# Mutating a nanobody against serine 3-dehydrogenase

A histidine on a helix of serine 3-dehydrogenase is the only aromatic residue in the patch this nanobody is modelled to cover. The rest of the patch, spread over that helix, a strand and nearby loops, mixes leucines and alanines with polar and charged side chains.

Target sequence: MSTVISSTPLTGRIAVVTGASSGIGEATAFRLATLGATVVAAARRADKLDALAARITAGGGTALALPLDVTDRLAVNAAAEHIAEQFGPVDLVFNNAGVQLVSPIEDVKFDDWQQQIDLNITGVMNVIGAFVPQLIDSAARGKPADLITTSSIAATRVLEKFSVYSGTKAYVSQLTRLLRVELGRKMVRVSTVEPGMVDTELPDHVTDPDASRLMADLINDIDVLTAADVAETVAYIAAVPRHVNLTEITILPTQQAI

Starting nanobody: QVQLQESGGGLVQAGGSLRLSCTTSGFTKKFTIDSWFRQAPGEEREFVGAITSSGGSTDYADSVKGRFTISRDNAKNTFYLQMNSLKTEDTAVYYCAKRAAFIRLPDGSPIYYWGQGTQVTVSS

The predicted pose of the binder on its target:
């Protein structure tokens, strides 16, 4: 049994990372591959995935770039079949695709609300539905098996104007707690990672000027997390001994009070 | 050039059955979603059902669940719609359609290739 910080503690793992074209997903796909996992990097933007796969391969890792819209249930099912055929059963799912579109509720941005529900809830459920059978199969073969989902401190903290986003992350956090009961009996580990402020592209998609300024001020005023900081935590969750489940991991910049 | 051709339509009594076929050629992508749609006069085209190219996953509109079954024969480049317990409201032109599973237009919409349609008429 290797330590968490050994050179390739994830050798033999077959990982799927959604939202892999930028931010936390990109950093996590790269880190898992560096640690020896075979990584399927899934996201909508093929050009960004090809660049990521090339970086991984140049470093001696193994990657598959898979253009995939997680809100397309049949496409996600097709992806799961393709991956299992090519590599065998998936044993690590980083269910990370998501979007943050923050505005006051009175702006009535129905399309933004629906997009967050579609990606942060429906997309998450599509990935679970497609891959949980493979995680169970991998666990039955005696491998570590992981379902790791990106939530947020917004799931439990009151953040003005983050109402719909926070609701979608609360959904994910509570779903994960209940899935642990079901899947833990089958030796599938179930975890959330709950980051605070991370320097990624998510704040750049916020259209509300007050929310945008608040995020910019926080980035300027404190040492916010990097995507790599979160990726290291995900790697640690995957690398601990098989019987150990790190269930809910909150990661904050040291200077972030809430 | 991508070609889809439906066959098997016709007139049937309510409670009866029909089997539609869609023969395809010229499609180069390995991972596809193969679908049936229908359009009654004066109505919008509506989804009926779909199957992945492996056959491992299917989806159906609620109005046809339990009565319609999609299947495929990869050796013949053909997929099918078995329609049982037909009702008069199933009367429509039925279209087969094919799309790549992992390719989208820049606006995010899927790219469908369509057949010409085959008429199904269910008489009371």
């Amino acid at each position: 049994m290797s330590t968490v910080i050994s050179s390739t503690p994830l050798t033999g793992r077959i990982a799927v990372v959604t939202g892999a074209s930028s931010g936390i997903g990109e950093a996590t796909a790269f880190r898992l591959a560096t640690l020896g996992a075979t990584v399927v990097a899934a996201a909508r933007r093929a050009d960004k995935l090809d660049a990521l796969a090339a970086r991984i391969t140049a470093g001696g890792g193994t990657a598959l770039a898979l253009p995939l819209d997680v809100t397309d249930r049949l496409a996600v099912n097709a992806a799961a079949e393709h991956i299992a055929e090519q590599f065998g059963p998936v044993d690590l799912v980083f269910n990370n695709a998501g979007v943050q579109l923050v505005s006051p509720i009175e702006d009535v941005k129905f399309d933004d609300w629906q997009q967050q529900i579609d990606l942060n809830i429906t997309g998450v459920m599509n990935v679970i539905g497609a891959f949980v059978p493979q995680l169970i199969d991998s666990a039955a073969r005696g491998k570590p098996a992981d379902l790791i989902t990106t939530s947020s401190i917004a799931a439990t903290r009151v953040l003005e104007k983050f109402s719909v986003y926070s609701g979608t992350k609360a959904y994910v956090s509570q779903l994960t707690r209940l899935l642990r009961v079901e899947l833990g009996r089958k030796m599938v580990r179930v975890s959330t990672v709950e980051p605070g402020m991370v320097d990624t592209e998510l704040p750049d998609h916020v259209t509300d000027p007050d929310a945008s300024r608040l995020m910019a001020d926080l980035i300027n005023d404190i040492d916010v997390l990097t995507a790599a900081d979160v990726a290291e935590t995900v790697a640690y969750i995957a690398a601990v001994p098989r019987h150990v489940n790190l269930t809910e991991i909150t990661i904050l910049p040291t200077q972030q009070a809430i | 050039q991508v070609q889809l051709q439906e066959s098997g339509g016709g007139l049937v009594q309510a409670g009866g059955s029909l089997r539609l076929s869609c023969t395809t050629s010229g499609f180069t992508k390995k991972f596809t979603i193969d679908s049936w749609f229908r359009q009654a006069p004066g109505e919008e085209r509506e989804f009926v059902g779909a199957i992945t190219s492996s056959g491992g996953s299917t989806d159906y509109a609620d109005s046809v669940k339990g009565r319609f079954t999609i299947s495929r024969d990869n050796a013949k480049n053909t997929f099918y719609l078995q329609m049982n317990s037909l009702k008069t409201e199933d009367t429509a032109v039925y279209y087969c359609a094919k799309r790549a599973a992992f390719i989208r237009l820049p606006d995010g919409s899927p790219i469908y290739y369509w057949g010409q349609g085959t008429q199904v008429t269910v008489s009371s």

All structures and changes in binding described here are computed predictions, not experimental observations. Residues are numbered sequentially along each chain, not by an antibody scheme. Each design is compared with the template, the best design so far, from which it is made.

At the start, the binder's CDR1 and CDR2 loops lie along the target helix, from Arg73 to the histidine, His82. CDR3 reaches across to target Leu66 and Leu68 and pairs its arginines with target Asp72.

## R104L

With R104L, predicted binding improves greatly. In CDR3, Arg104 lies against target Asp72 and forms a salt bridge with it. Leu104 instead rests on target Arg44, Pro67 and Leu68. The exchange may pay because it removes a positive charge near Arg44 and suits the nonpolar proline and leucine, while binder Arg99 can still pair with Asp72. This design becomes the template.

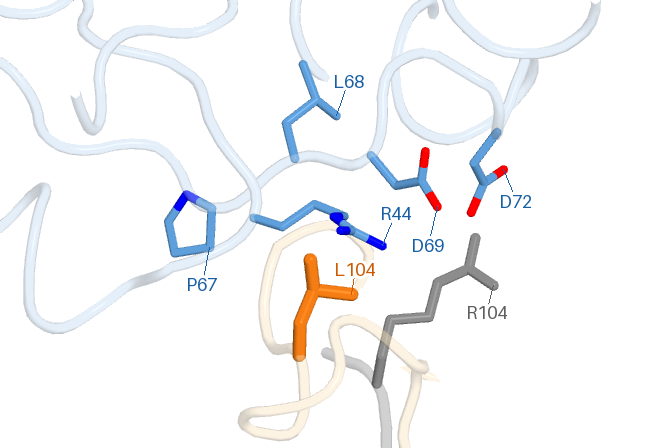
R104L, with the old side chain in gray, the new one in orange, and target Arg44, Pro67, Leu68 and Asp72 in blue. In every panel, a dashed line is a polar contact in that particular model; the description keeps to bonds found in a majority of the models.

## F102L

The binder bearing F102L is predicted to stick to the target less well than the template. Phe102, in CDR3, fits among target Leu66, Leu68, Ala78, Ala79 and His82. Leucine loses Leu68 and Ala78, and a new contact between binder Ile33 and target Ala75 does not compensate. The smaller side chain probably underfills this largely hydrophobic hollow, and Phe102 stays.

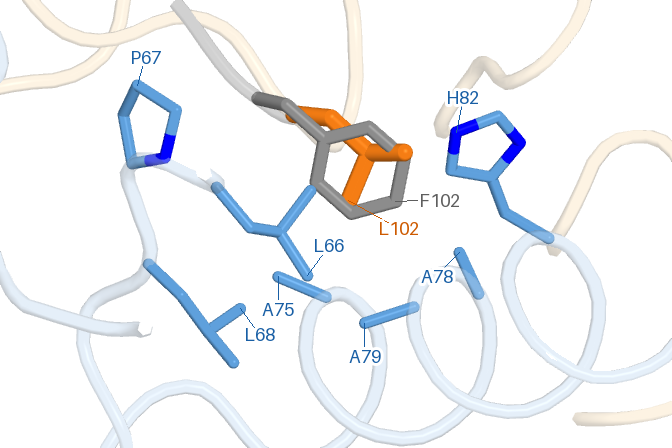
F102L among target Leu66, Leu68, Ala78, Ala79 and His82.

## S57D

With S57D in place, the modelled binder engages the target about as well as the template does. Ser57, in CDR2, touches target Asn77 and hydrogen-bonds to it. Aspartate does the same, adding a salt bridge to target Arg73 and contact with Leu74. The cost of stripping water from a carboxylate may cancel these gains. The mutation is not kept.

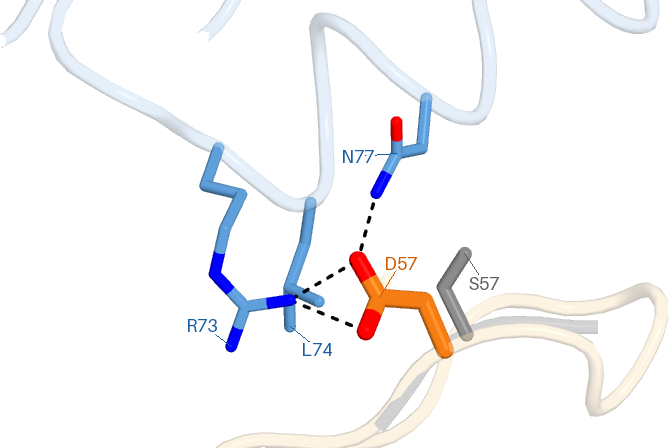
S57D beside target Arg73, Leu74 and Asn77.

## L104E

The computed interaction between the target and the L104E variant is essentially unaffected. Glu104 gives up the leucine's contacts with target Arg44, Pro67 and Leu68 and finds no lasting partner. Its binder neighbour Ile103, however, settles against Arg44 and Pro67 and makes a main-chain hydrogen bond with the latter, which may offset the loss. The result also suggests that R104L owes much of its effect to removing arginine. Leu104 remains.

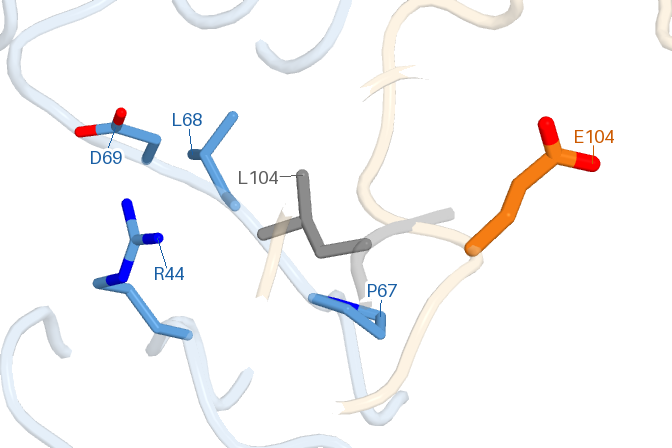
L104E near target Arg44, Pro67, Leu68 and Asp69.

## F102Y

The F102Y variant is predicted to be a far worse binder than the template. Tyrosine keeps target Leu66 and His82, and even hydrogen-bonds to the histidine, but loses Leu68, Ala78 and Ala79. Contacts shift elsewhere too: binder Thr52 trades target Leu74 for Ala78 and Glu81, and binder Leu104 leaves target Arg44 and Pro67. The hollow seems unable to take a hydroxyl without disturbing the wider interface. Phe102 is retained.

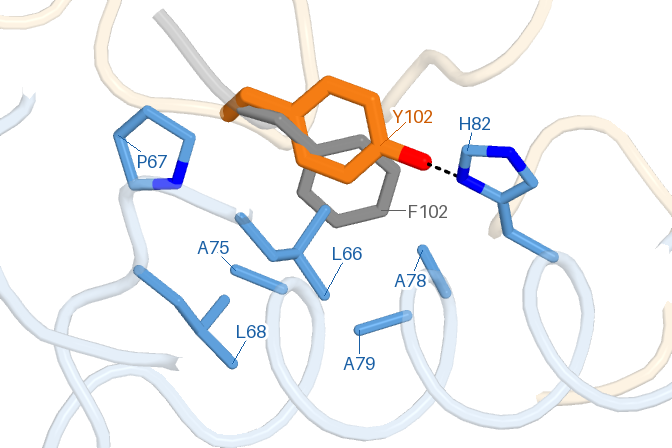
F102Y with target Leu66, Leu68, Ala78, Ala79 and His82.

## F31Y

With F31Y, modelled binding improves. Phe31, in CDR1, leans on target His82. Tyrosine preserves that contact and adds a hydrogen bond to target Glu85. Unlike at binder position 102, the hydroxyl apparently finds a partner here at no cost to the ring's packing. F31Y joins R104L in the template.

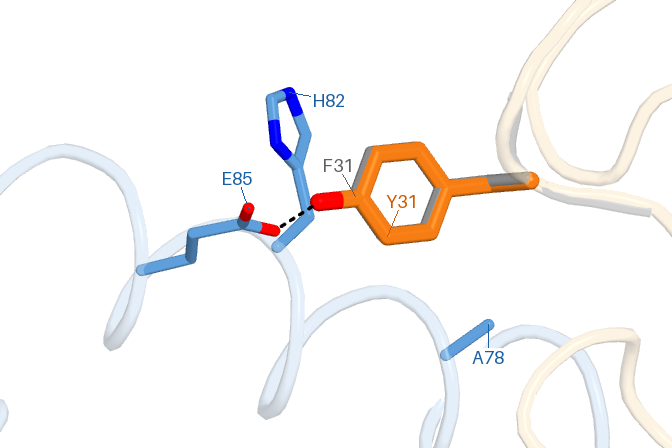
F31Y beside target Ala78, His82 and Glu85.

## G108W

The binder bearing G108W is expected to hold the target far less well than the template. Gly108, in CDR3, only grazes target Arg44. Tryptophan lies against both Arg44 and Arg45, and binder Asp59 gains packing with target Arg73, but binder Leu104 comes away from target Pro67 and Leu68. The added bulk, or the loss of glycine's flexibility, probably reshapes the loop. Gly108 stays.

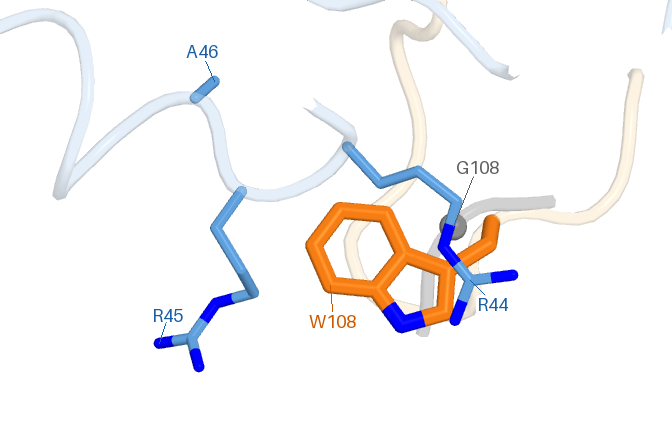
G108W next to target Arg44, Arg45 and Ala46.

## T58H

With T58H in place, predicted engagement of the target roughly matches the template's. Thr58, in CDR2, hydrogen-bonds to target Arg73 through its backbone, and histidine does likewise. A main-chain bond need not depend on the side chain, which may explain the tolerance. The template is unchanged.

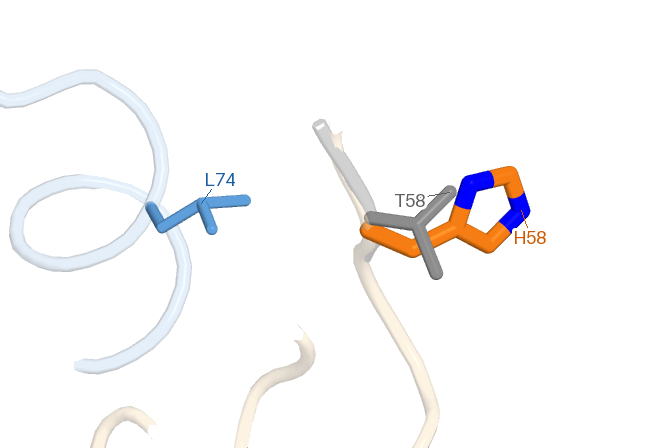
T58H with target Leu74.

## Y31L

The modelled interaction between the target and the Y31L variant suffers badly. Leucine still touches target His82 but cannot hydrogen-bond to Glu85, and binder Lys30 loses its salt bridge to that same glutamate. New packing of binder Ile33 and Asp59 against target Ala75 and Arg73, respectively, does not rescue the design. Tyr31, which is kept, appears to help secure this end of CDR1.

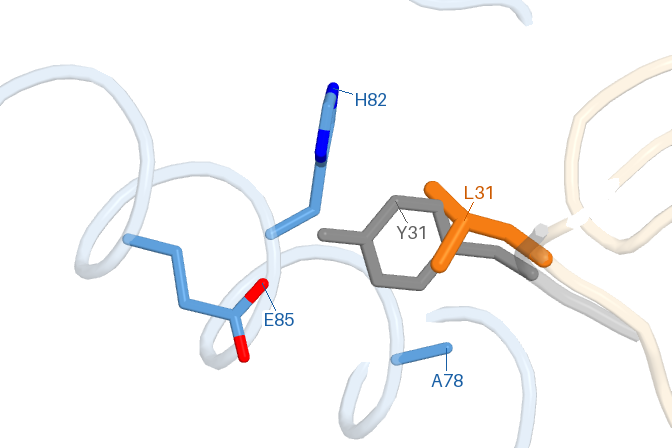
Y31L near target Ala78, His82 and Glu85.

## L104W

The L104W variant is computed to be a worse binder than the template. Tryptophan keeps target Pro67 and reaches Asp69, but forfeits the leucine's contacts with Arg44 and Leu68. The broad, rigid indole probably fits this surface poorly, and Ile103 gains none of the contacts it makes in the glutamate variant. Leu104 is carried forward.

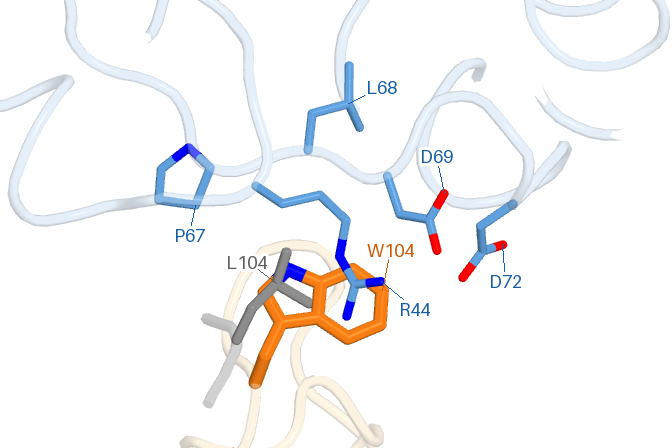
L104W among target Arg44, Pro67, Leu68 and Asp69.

## T58S

With T58S, predicted binding holds steady. Serine lacks threonine's methyl group but keeps the backbone hydrogen bond to target Arg73. Since smaller and larger residues fare alike, the side chain here seems to contribute little. The template keeps Thr58.

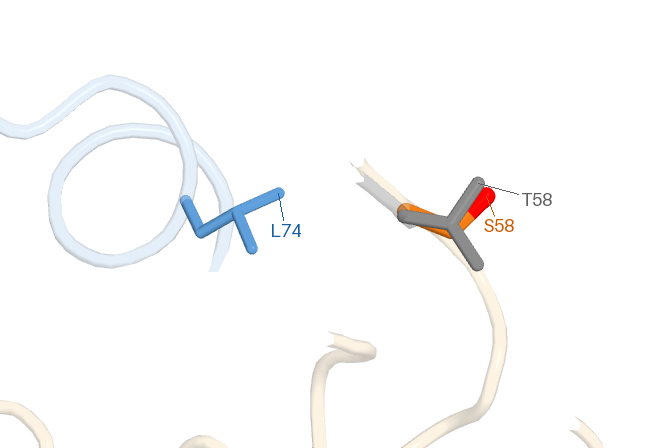
T58S with target Leu74.

## F102W

The binder bearing F102W is predicted to stick to the target much more weakly than the template. Tryptophan still meets target Leu66, Ala78, Ala79 and His82 but misses Leu68, while binder Leu104 loses target Pro67. The larger ring is probably a poor match for the hollow. Leucine, tyrosine and tryptophan all fail to reach Leu68 as phenylalanine does, and Phe102 remains.

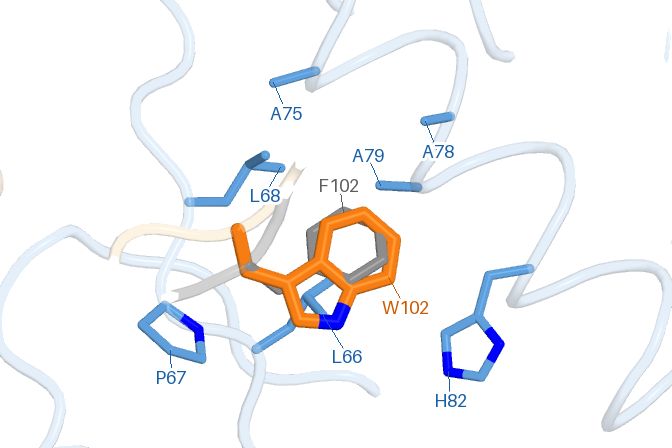
F102W amid target Leu66, Leu68, Ala78, Ala79 and His82.

## A50L

With A50L in place, the target is expected to be engaged far less well than by the template. Ala50, in CDR2, makes only glancing contact with target Leu74. The variant cannot be placed reliably on the target, so its contacts are unknown. One possibility is that leucine crowds a space with room for little more than a methyl group. Ala50 stays.

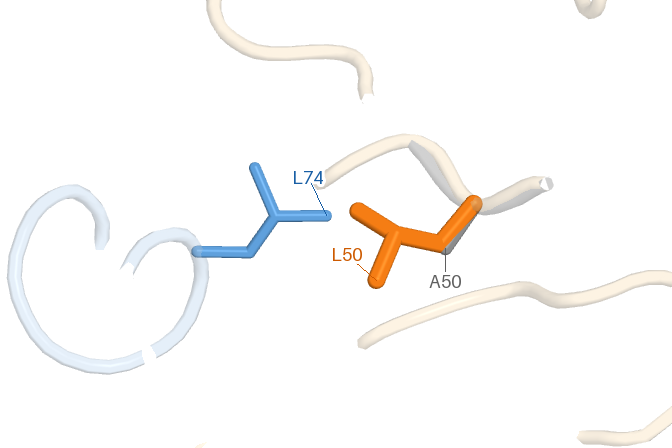
A50L near target Leu74, with the variant superimposed on the template's pose.

## D107Q

The predicted interaction between the target and the D107Q variant suffers. At this CDR3 position, aspartate and glutamine both merely brush target Arg44, and the only other difference is added packing of binder Asp59 against target Arg73. The contacts do not explain the decline, although a longer-range attraction to Arg44 could be lost with the charge. Asp107 is retained.

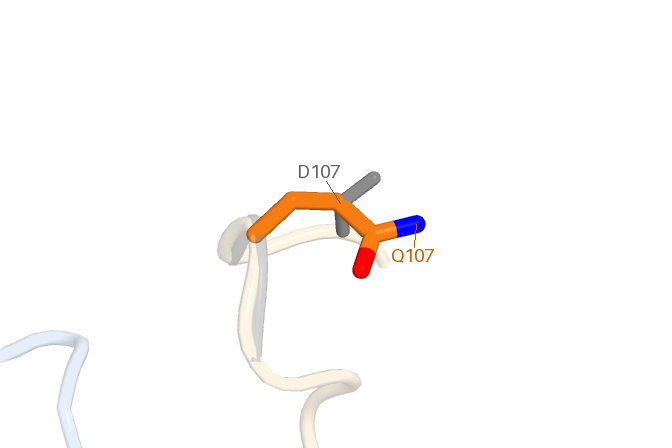
D107Q, with no target residue near enough to draw.

## L105R

The L105R variant is predicted to be a better binder than the template. Neither leucine nor arginine at this CDR3 position touches the target consistently, so the contacts offer no explanation. A charged side chain may suit the solvent better or favor a useful loop shape, but this is conjecture. The mutation is kept.

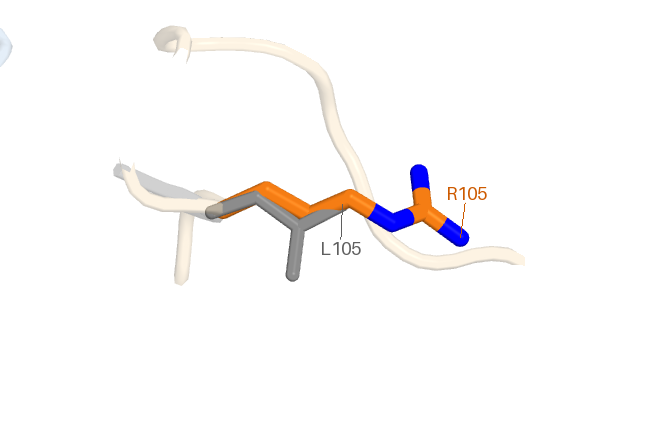
L105R, with no target residue close enough to appear.

## R104L, F31Y and L105R together

The best design of the series carries these three mutations. It is predicted to bind far better than the starting nanobody, and its interface is modelled with confidence.

Final sequence: QVQLQESGGGLVQAGGSLRLSCTTSGFTKKYTIDSWFRQAPGEEREFVGAITSSGGSTDYADSVKGRFTISRDNAKNTFYLQMNSLKTEDTAVYYCAKRAAFILRPDGSPIYYWGQGTQVTVSS

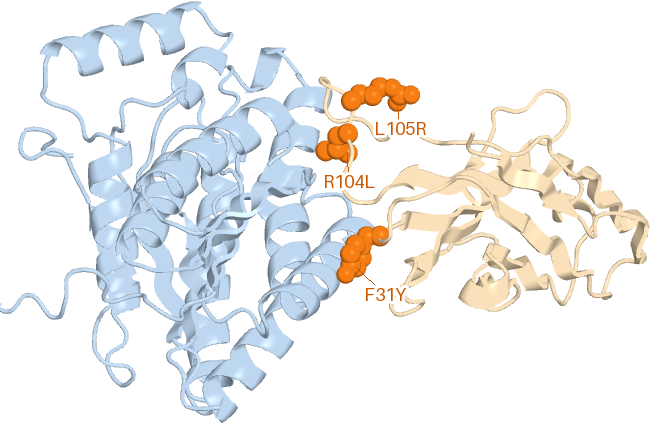
The final complex, with the target in pale blue, the binder in pale orange, and the side chains of Tyr31, Leu104 and Arg105 as orange spheres.

The predictions favor a binder built around two aromatic residues. Position 102 calls for phenylalanine, fitted among target Leu66, Leu68, Ala78, Ala79 and His82. Position 31 does best with tyrosine, which rests on His82 and bonds to target Glu85 alongside binder Lys30. At position 104, leucine suits target Arg44, Pro67 and Leu68, though glutamate serves about equally well. Arginine at 105 and aspartate at 107 are preferred for less clear reasons.

Around these positions, binder Ile33 and Thr52 cover target Leu74, while binder Ser54, Ser57, Asp59 and Arg99 give polar partners to target Glu81, Asn77, Arg73 and Asp72, respectively. Binder positions 57 and 58 tolerate the mutations tried without benefiting from them.

The predictions argue against resizing Phe102 or giving it a hydroxyl, against leucine at 31, against arginine or tryptophan at 104, and against bulk at 50 or 108. On this surface, a new contact seems unlikely to help if it displaces existing packing.